A nanobody against the ribosomal silencing factor RsfS

A phenylalanine on one helix of RsfS, with a tyrosine next to it, lies at the center of the site this nanobody faces. The target is ribosomal silencing factor RsfS from Moorellales, possibly one domain of the full protein. Every structure and every effect on binding described here is computed, not measured.

Target sequence: MSDILDLAQVVAKAALDKKARDVVILKMDDVTIITDYFVLCTATNRTQAQAIAGNIEHEMKDRDLKVLSREGLREATWILLDYGSVVIHIFQEDMRRFYDLETLWGDATKIEVETELIDF

Starting nanobody: QVQLQESGGGLVQPGGSLRLSCIASGRTSDIYIMGWFRQVPGKERTFVSGINLDNGNIYYVNSVKGRFTISRDRAKNTVYLQMNSLKPEDTAVYYCAAVLRSNLRTYWGQGTQVTVSS

Backbone model:
């Protein structure tokens, strides 16, 4: 398992810890050169979207990773966190449908979010 | 990359109308969303309306629904914002925005001032 995929999984789990819906990892390295993975998720409101973003940033800071760019944190209808090799999109439902990234990148492989069960 | 040029701002009385235009140039075939944000001094830019150019979906923030209409002219790479029933709280600098599908970055125009005052 690559270190970058491991990181995408950490992000996905951090989103799930804050009850994000429809958490999806897209493998982007076959369809673009600008990033390796997207992590998409849905929040039901502004407060949850901000909590998801905050939890992701906390997990990344614990690994000495700083976000390269943030967008949309205040309104939180669409939050983008850019870590270079992993880009996170946190949408409220109407905005998830408006952007429709999964259709835009329909050729990207969807990676299942790993369970919390750990190998021995 | 992409360049965006807004026009159509100005001073108008409450209840009045304005039509904003935004012309895109450069790598326009890579634009997947065009839209409008607005900014009041001392505050962050906030989303107003947008068109997804791939699927045709349109979004409006609740405070402008029924008053603002976004539209496009594909041949001219232009997006319009028809603003009706303007209120003092609509006073802001309005920015055109374009999102490129290749990098999902947002590109901004320089902004056009809209002032609604009695």
């Amino acid at each position: 398992m690559s270190d970058i995929l491991d990181l995408a999984q950490v992000v996905a789990k951090a989103a799930l810890d804050k009850k994000a819906r429809d958490v999806v990892i897209l493998k982007m390295d076959d369809v673009t050169i600008i990033t390796d993975y997207f992590v998409l998720c849905t929040a039901t409101n502004r407060t949850q979207a901000q909590a998801i973003a905050g939890n992701i940033e906390h997990e990344m800071k614990d690994r000495d990773l700083k976000v390269l760019s943030r967008e949309g944190l205040r309104e939180a209808t669409w939050i983008l966190l850019d870590y270079g090799s992993v880009v996170i999109h946190i949408f409220q439902e109407d905005m998830r449908r408006f952007y429709d990234l999964e259709t835009l990148w329909g050729d990207a492989t969807k990676i299942e979010v790993e369970t919390e069960l750990i190998d021995f | 990359q992409v360049q965006l040029q807004e026009s159509g701002g100005g001073l108008v009385q409450p209840g009045g109308s304005l039509r904003l235009s935004c012309i895109a140039s450069g790598r326009t075939s890579d634009i997947y969303i065009m839209g409008w944000f607005r900014q009041v001094p001392g505050k962050e830019r906030t989303f107003v309306s947008g068109i997804n150019l791939d699927n045709g979906n349109i979004y409006y923030v609740n405070s402008v629904k029924g008053r603002f209409t976004i539209s496009r002219d594909r041949a001219k790479n232009t997006v319009y914002l028809q603003m009706n029933s303007l209120k003092p709280e609509d006073t802001a600098v309005y920015y055109c925005a374009a999102v490129l599908r290749s990098n999902l970055r947002t590109y901004w125009g320089q902004g056009t001032q809209v002032t609604v005052s009695s």

Residues are numbered sequentially along each chain, not by an antibody scheme. At the start, binder I33, F47, N52 and Y59 surround that phenylalanine, target F98, while binder Y32 leans on target Y99. From CDR3, binder L104 meets target F38 and L101, and binder R105 forms a salt bridge with target D82. Substitutions are always in the binder, and each mutant is built on and compared with the incumbent, the best design so far.

Against the target, the Y32T+N52K mutant is predicted to perform worse than the incumbent. Y32 in CDR1 lies against target Y99 and L104 and hydrogen-bonds to the Y99 backbone, while N52 in CDR2 bonds to the backbone of target F98 and Y99. The mutant cannot be placed reliably. Threonine may lack the reach of the ring, and lysine may be too long to replace a compact amide.

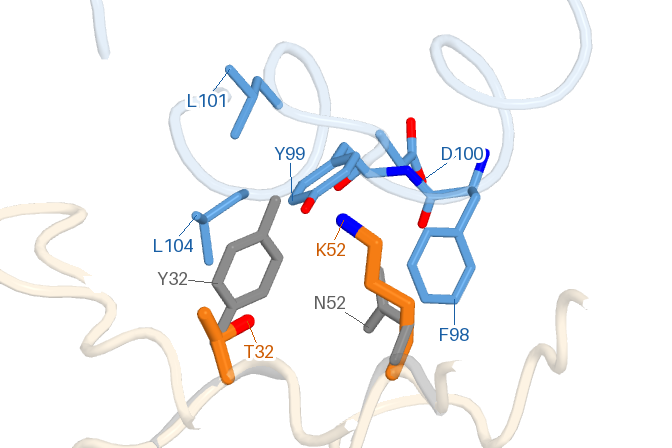
Y32T+N52K laid onto the incumbent's pose near target F98, Y99 and L104, with old side chains gray, new ones orange and target residues blue. These views use one predicted model apiece and draw its polar contacts as dashes; the discussion ignores those that don't recur across predictions.

Predicted binding after R101G+L104F deteriorates. In CDR3, R101 rests against the target's L104, and the binder's own L104 touches target F38 and L101. No dependable pose emerges. Glycine removes a side chain and may loosen the loop, while a rigid phenyl ring may not fit where leucine does.

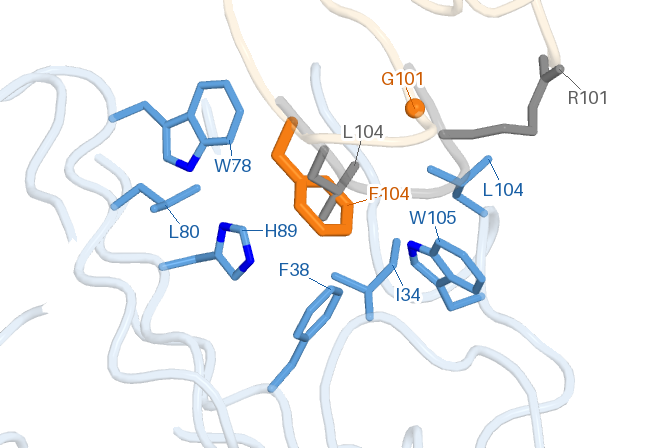
R101G+L104F with target F38, H89, L104 and W105.

With R101E+L104F, the modelled association also seems to deteriorate. The same CDR3 contacts are at stake, now with the charge at 101 reversed, and the placement is again uncertain. The shared phenylalanine is a suspect, but both mutants also give up the arginine.

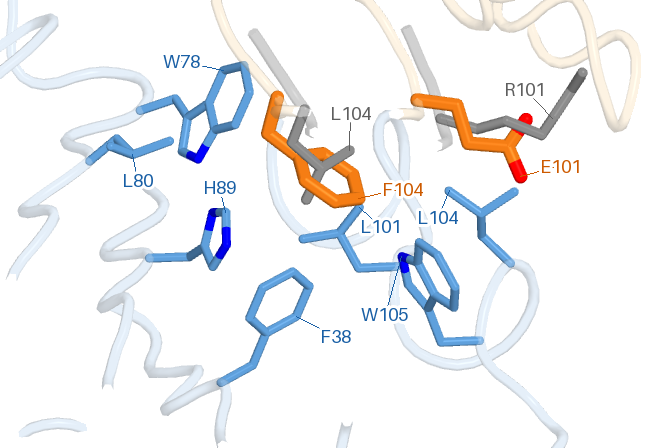
R101E+L104F with target F38, L101, L104 and W105.

Y32W+N57W weakens predicted binding. It enlarges the ring beside target Y99 and replaces a CDR2 asparagine that hydrogen-bonds to the backbone of target R97. With no trustworthy pose to inspect, crowding by either tryptophan is only a guess.

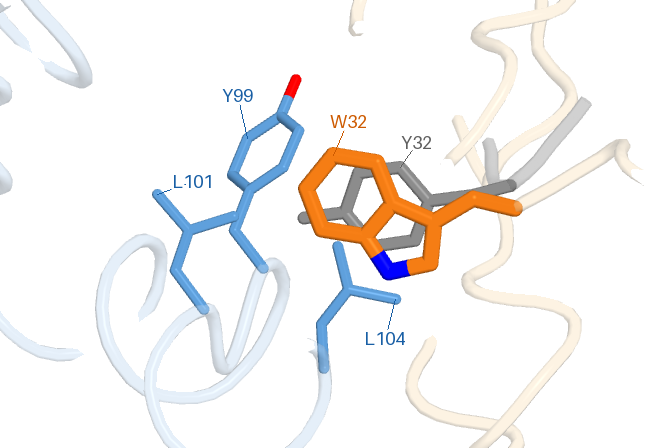
Y32W beside target Y99, L101 and L104.

The V99T+T106L mutant is predicted to outperform the incumbent, and takes its place. Neither CDR3 position had a stable contact before. Now L106 nestles against W78 and L80 on a target strand, and T99 grazes W78. The pose shifts: binder Y32 gains a hydrogen bond to the target D100 backbone, N57 loses its bond to target R97, and framework K43 approaches the like-charged target R74. Leucine covering a hydrophobic patch is the likeliest source of the gain, though the substitutions are not tested apart.

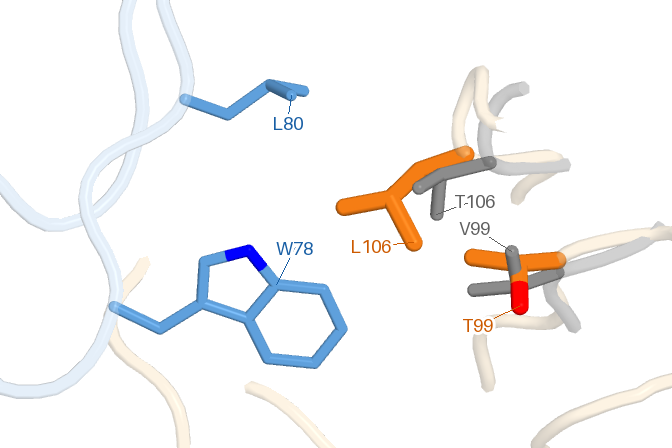
V99T+T106L at target W78 and L80, with the old binder laid onto the new pose.

Computed binding after N52S+L104M deteriorates sharply. In the new incumbent, binder L104 sits among target M28, F38 and L104, with its backbone hydrogen-bonded to target H89, and N52 still holds the backbone of target F98 and Y99. The mutant has no convincing placement. Serine may fall short of those backbone groups, and flexible methionine may fill the leucine's space less well.

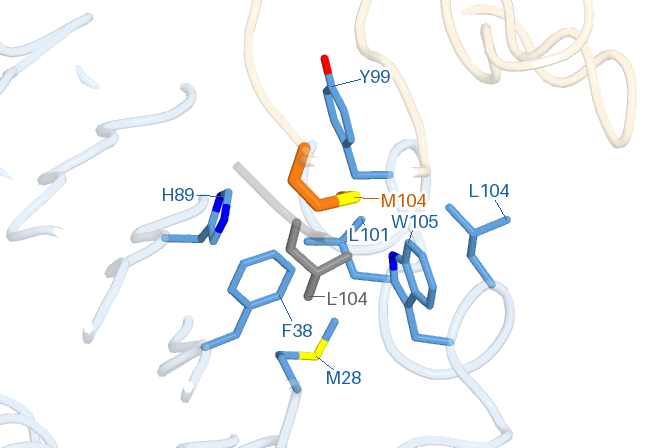
L104M among target M28, F38, H89 and L104.

With I33H+D54N, the predicted association seems to fall off steeply. I33 in CDR1 lies against target F98 and Y99, whereas D54 in CDR2 only brushes target T103. The pose becomes unreliable. A polar ring replacing a hydrophobic contact with two aromatics seems the more probable cost.

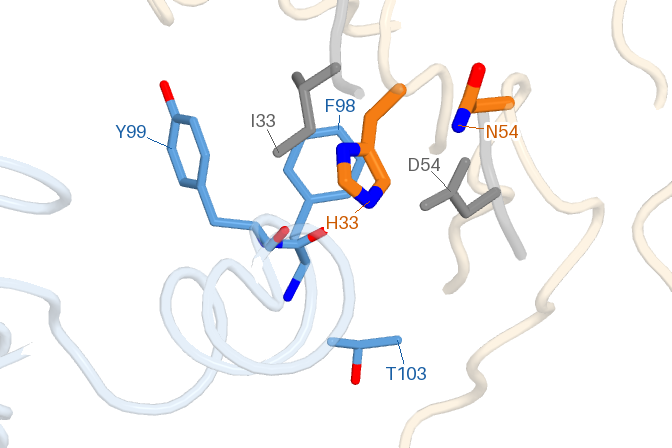
I33H+D54N near target F98, Y99 and T103.

N103D+L104P greatly weakens predicted binding. In CDR3, position 103 trades a glancing touch on target F38 for contact with I34. Proline at 104 keeps target F38 and meets W105, but loses M28, L104 and the backbone bond to H89, perhaps because it has no amide hydrogen and restricts the loop. Binder S102 gains a backbone bond to target T32, while in CDR2 N52 and N55 lose their bonds to target Y99 and D100.

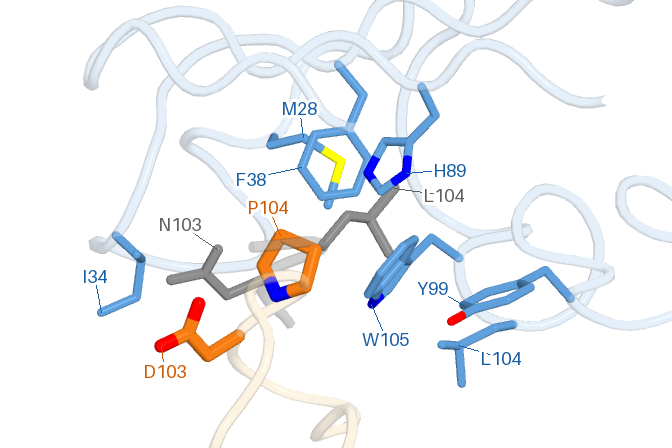
N103D+L104P with target M28, I34, F38, H89 and W105.

Against the target, Y59D+S102L is expected to perform far worse than the incumbent. Y59 in CDR2 spreads over target T77, D94, M95 and F98, and S102 in CDR3 touches target D30. The mutant finds no reliable pose. Aspartate would strip away the ring and put a negative charge near D94, while leucine is an unlikely partner for D30.

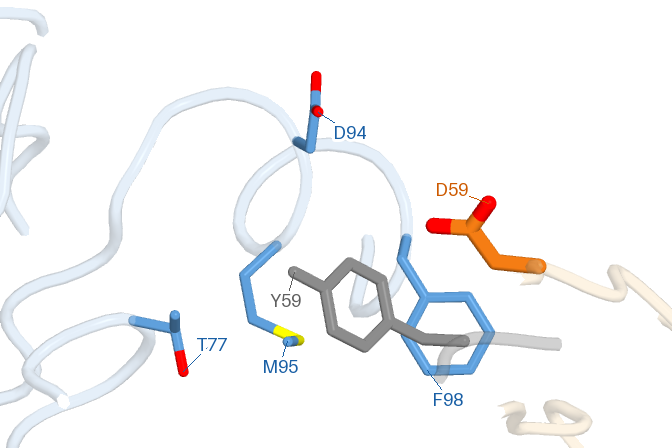
Y59D facing target T77, D94, M95 and F98.

Predicted binding after S102R+L106T declines. R102 does not pair with target D30, which the serine touched, and only skims target I34 and W105. Restoring threonine at 106 gives up target W78 and L80. The pose shifts, binder N57 recovers its bond to target R97, and Y32 loses both its bonds to the target backbone. This supports a role for L106, although the arginine may share the cost.

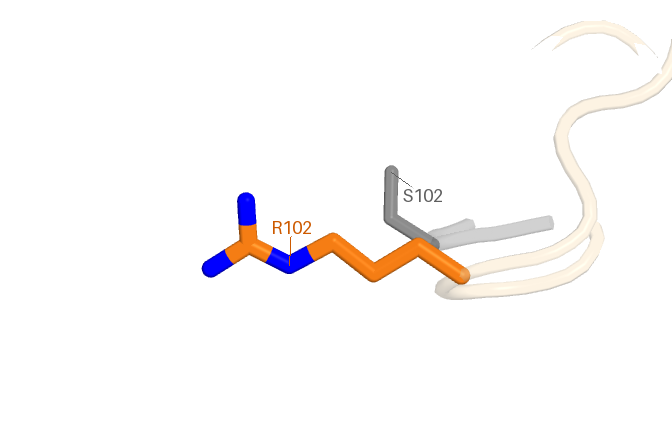
S102R, with the old binder laid onto the new pose and no target residue close enough to be drawn.

With Y32P+D54P, the modelled association seems to deteriorate severely. Y32 in the incumbent bonds to the backbone of target Y99 and D100 and lies against Y99, T103 and L104, while D54 sits at the fringe by T103. No credible pose remains. Proline cannot supply the tyrosine's bonds, and may distort either CDR1 or CDR2.

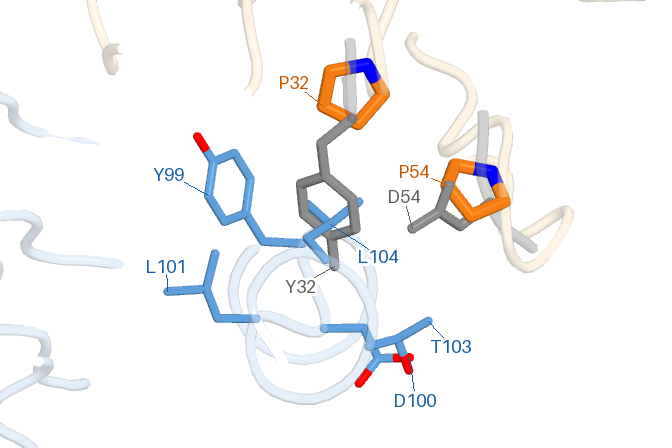
Y32P+D54P near target Y99, D100, T103 and L104.

Y32F+R105Q weakens predicted binding by a wide margin. F32 still touches target Y99 and L104, and adds L101, but without a hydroxyl it makes neither backbone bond. R105 in CDR3 had salt bridges to target D36 and D82, a bond to the G84 backbone and contact with V87, and neutral glutamine keeps none of them. The pose moves, and framework R45 loses its hold on target E71 and G72. Either set of lost polar contacts could account for the drop.

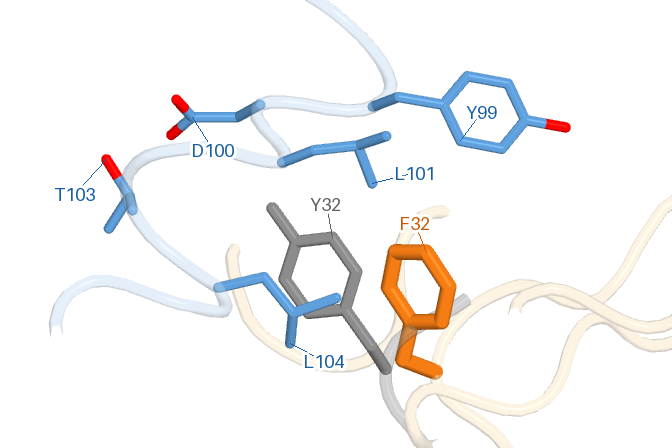
Y32F with target Y99, D100, L101 and L104.

The Y32H+I58L mutant is predicted to do better than the incumbent, and both substitutions are carried forward. H32 keeps the bond to the target Y99 backbone and the contacts with Y99 and L104, but lets go of D100 and T103. Position 58 in CDR2 only grazes target F98, before and after, and binder T99 settles more firmly against target W78. These contacts do not clearly explain the gain, but they suggest that a smaller ring can serve at 32 if it still offers a hydrogen bond.

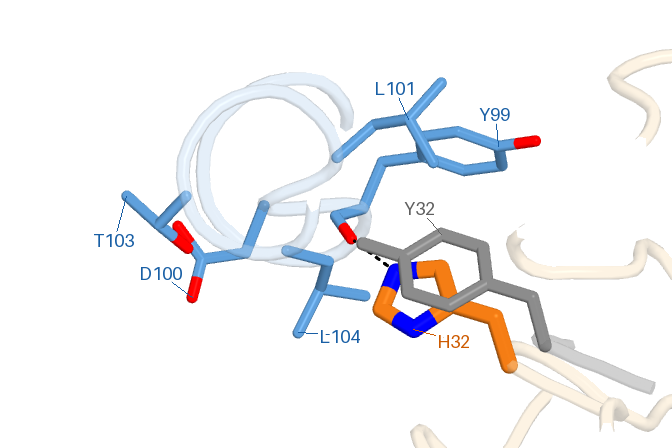
Y32H with target Y99, D100, T103 and L104.

Computed binding after N57S+Y59F improves, making this mutant the incumbent. In CDR2, S57 is as marginal to target F98 as the asparagine was. F59 covers target T77, D94, M95 and F98 just as tyrosine did, but drops the hydrogen bond to D94. That bond appears dispensable, and the ring is probably what counts, though no new contact accounts for the improvement.

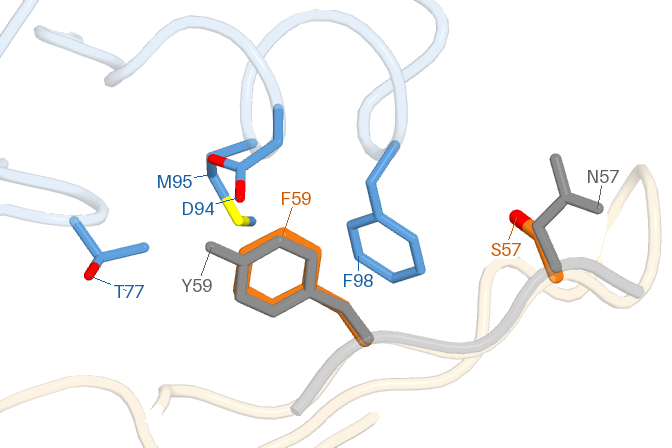
N57S+Y59F beside target T77, D94, M95 and F98.

With F59H+L104I, the predicted association seems to deteriorate markedly. H59 retains target D94, M95 and F98 but loses T77. I104 keeps the leucine's present contacts with target M28, F38, L40 and H89, and adds Y99. Elsewhere, binder N52 loses its bond to target Y99 and R105 leaves target V87. The changes look small for so large a drop; histidine may be too polar beside M95 and F98, or isoleucine's branching may disturb CDR3.

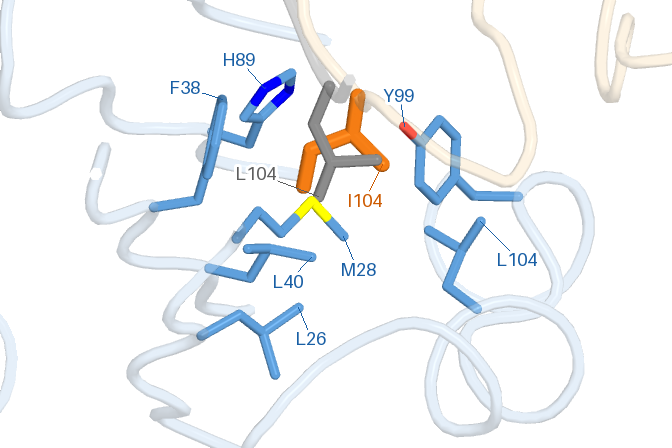
L104I among target M28, F38, L40, H89 and Y99.

G50R+R101K strongly weakens predicted binding. G50 in CDR2 lies just within reach of target F98, and R101 still rests on target L104. The mutant cannot be positioned with confidence. Arginine probably finds no room where glycine sat, although lysine's smaller end group at 101 may also matter.

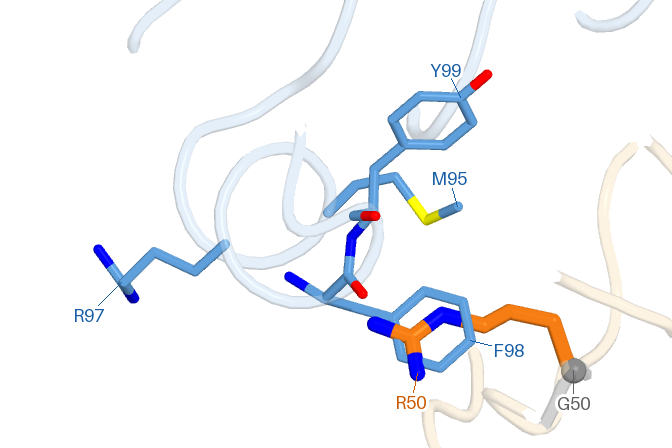
G50R laid onto the incumbent's pose near target M95, R97, F98 and Y99.

Against the target, I51M+T99M is predicted to fare worse than the incumbent. Position 51 in CDR2 stays peripheral to target F98. M99 keeps target W78 and extends to Y99, but binder L106 loses W78, H32 loses contact with the Y99 ring region while gaining T103, and L104 loses L40. The longer side chain at 99 may be displacing its neighbors from the target.

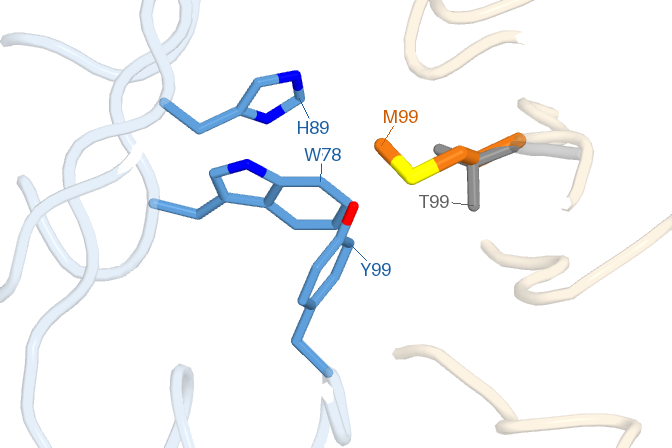
T99M with target W78, H89 and Y99.

The best design overall is the N57S+Y59F mutant, which carries Y32H+N57S+I58L+Y59F+V99T+T106L relative to the start. Its predicted binding is far better than the starting nanobody's, and its modelled interface is confident.

Final nanobody: QVQLQESGGGLVQPGGSLRLSCIASGRTSDIHIMGWFRQVPGKERTFVSGINLDNGSLFYVNSVKGRFTISRDRAKNTVYLQMNSLKPEDTAVYYCAATLRSNLRLYWGQGTQVTVSS

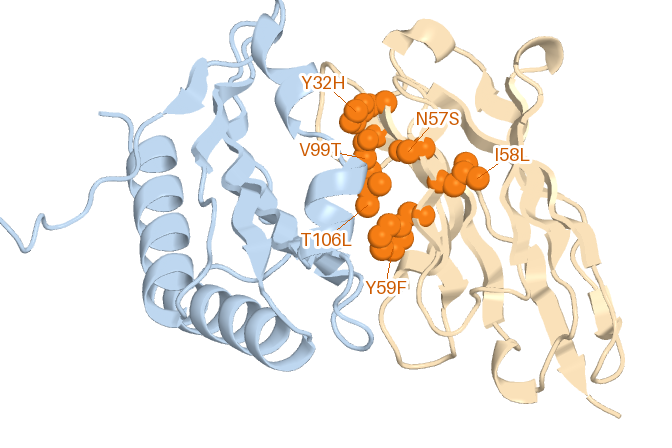
The whole final complex, with the target pale blue, the binder pale orange and side chains that differ from the start as orange spheres.

The predictions favor a binder that covers both the target helix around F98 and the neighboring strands. At the helix, they favor an uncharged aromatic ring at binder 59 over target M95 and F98, hydrophobic I33, and N52 bonded to the target backbone. Position 32 does best with a modest ring that can hydrogen-bond, histidine or tyrosine. On the strands, they favor leucine at binder 106 against target W78 and L80, a small residue at 99, and leucine at 104 among target M28, F38 and L40. Binder R105 and framework R45 supply positive charge for target D36, D82 and E71, and R101 stays against target L104.

The predictions argue against bulk at binder 50, aspartate or histidine at 59, proline at 32 or 104, and loss of the arginines at 101 and 105. Every mutant that replaces binder L104 or N52 is also predicted to bind less well. Because all substitutions come in pairs, each of these preferences is an inference about a position, not an isolated effect.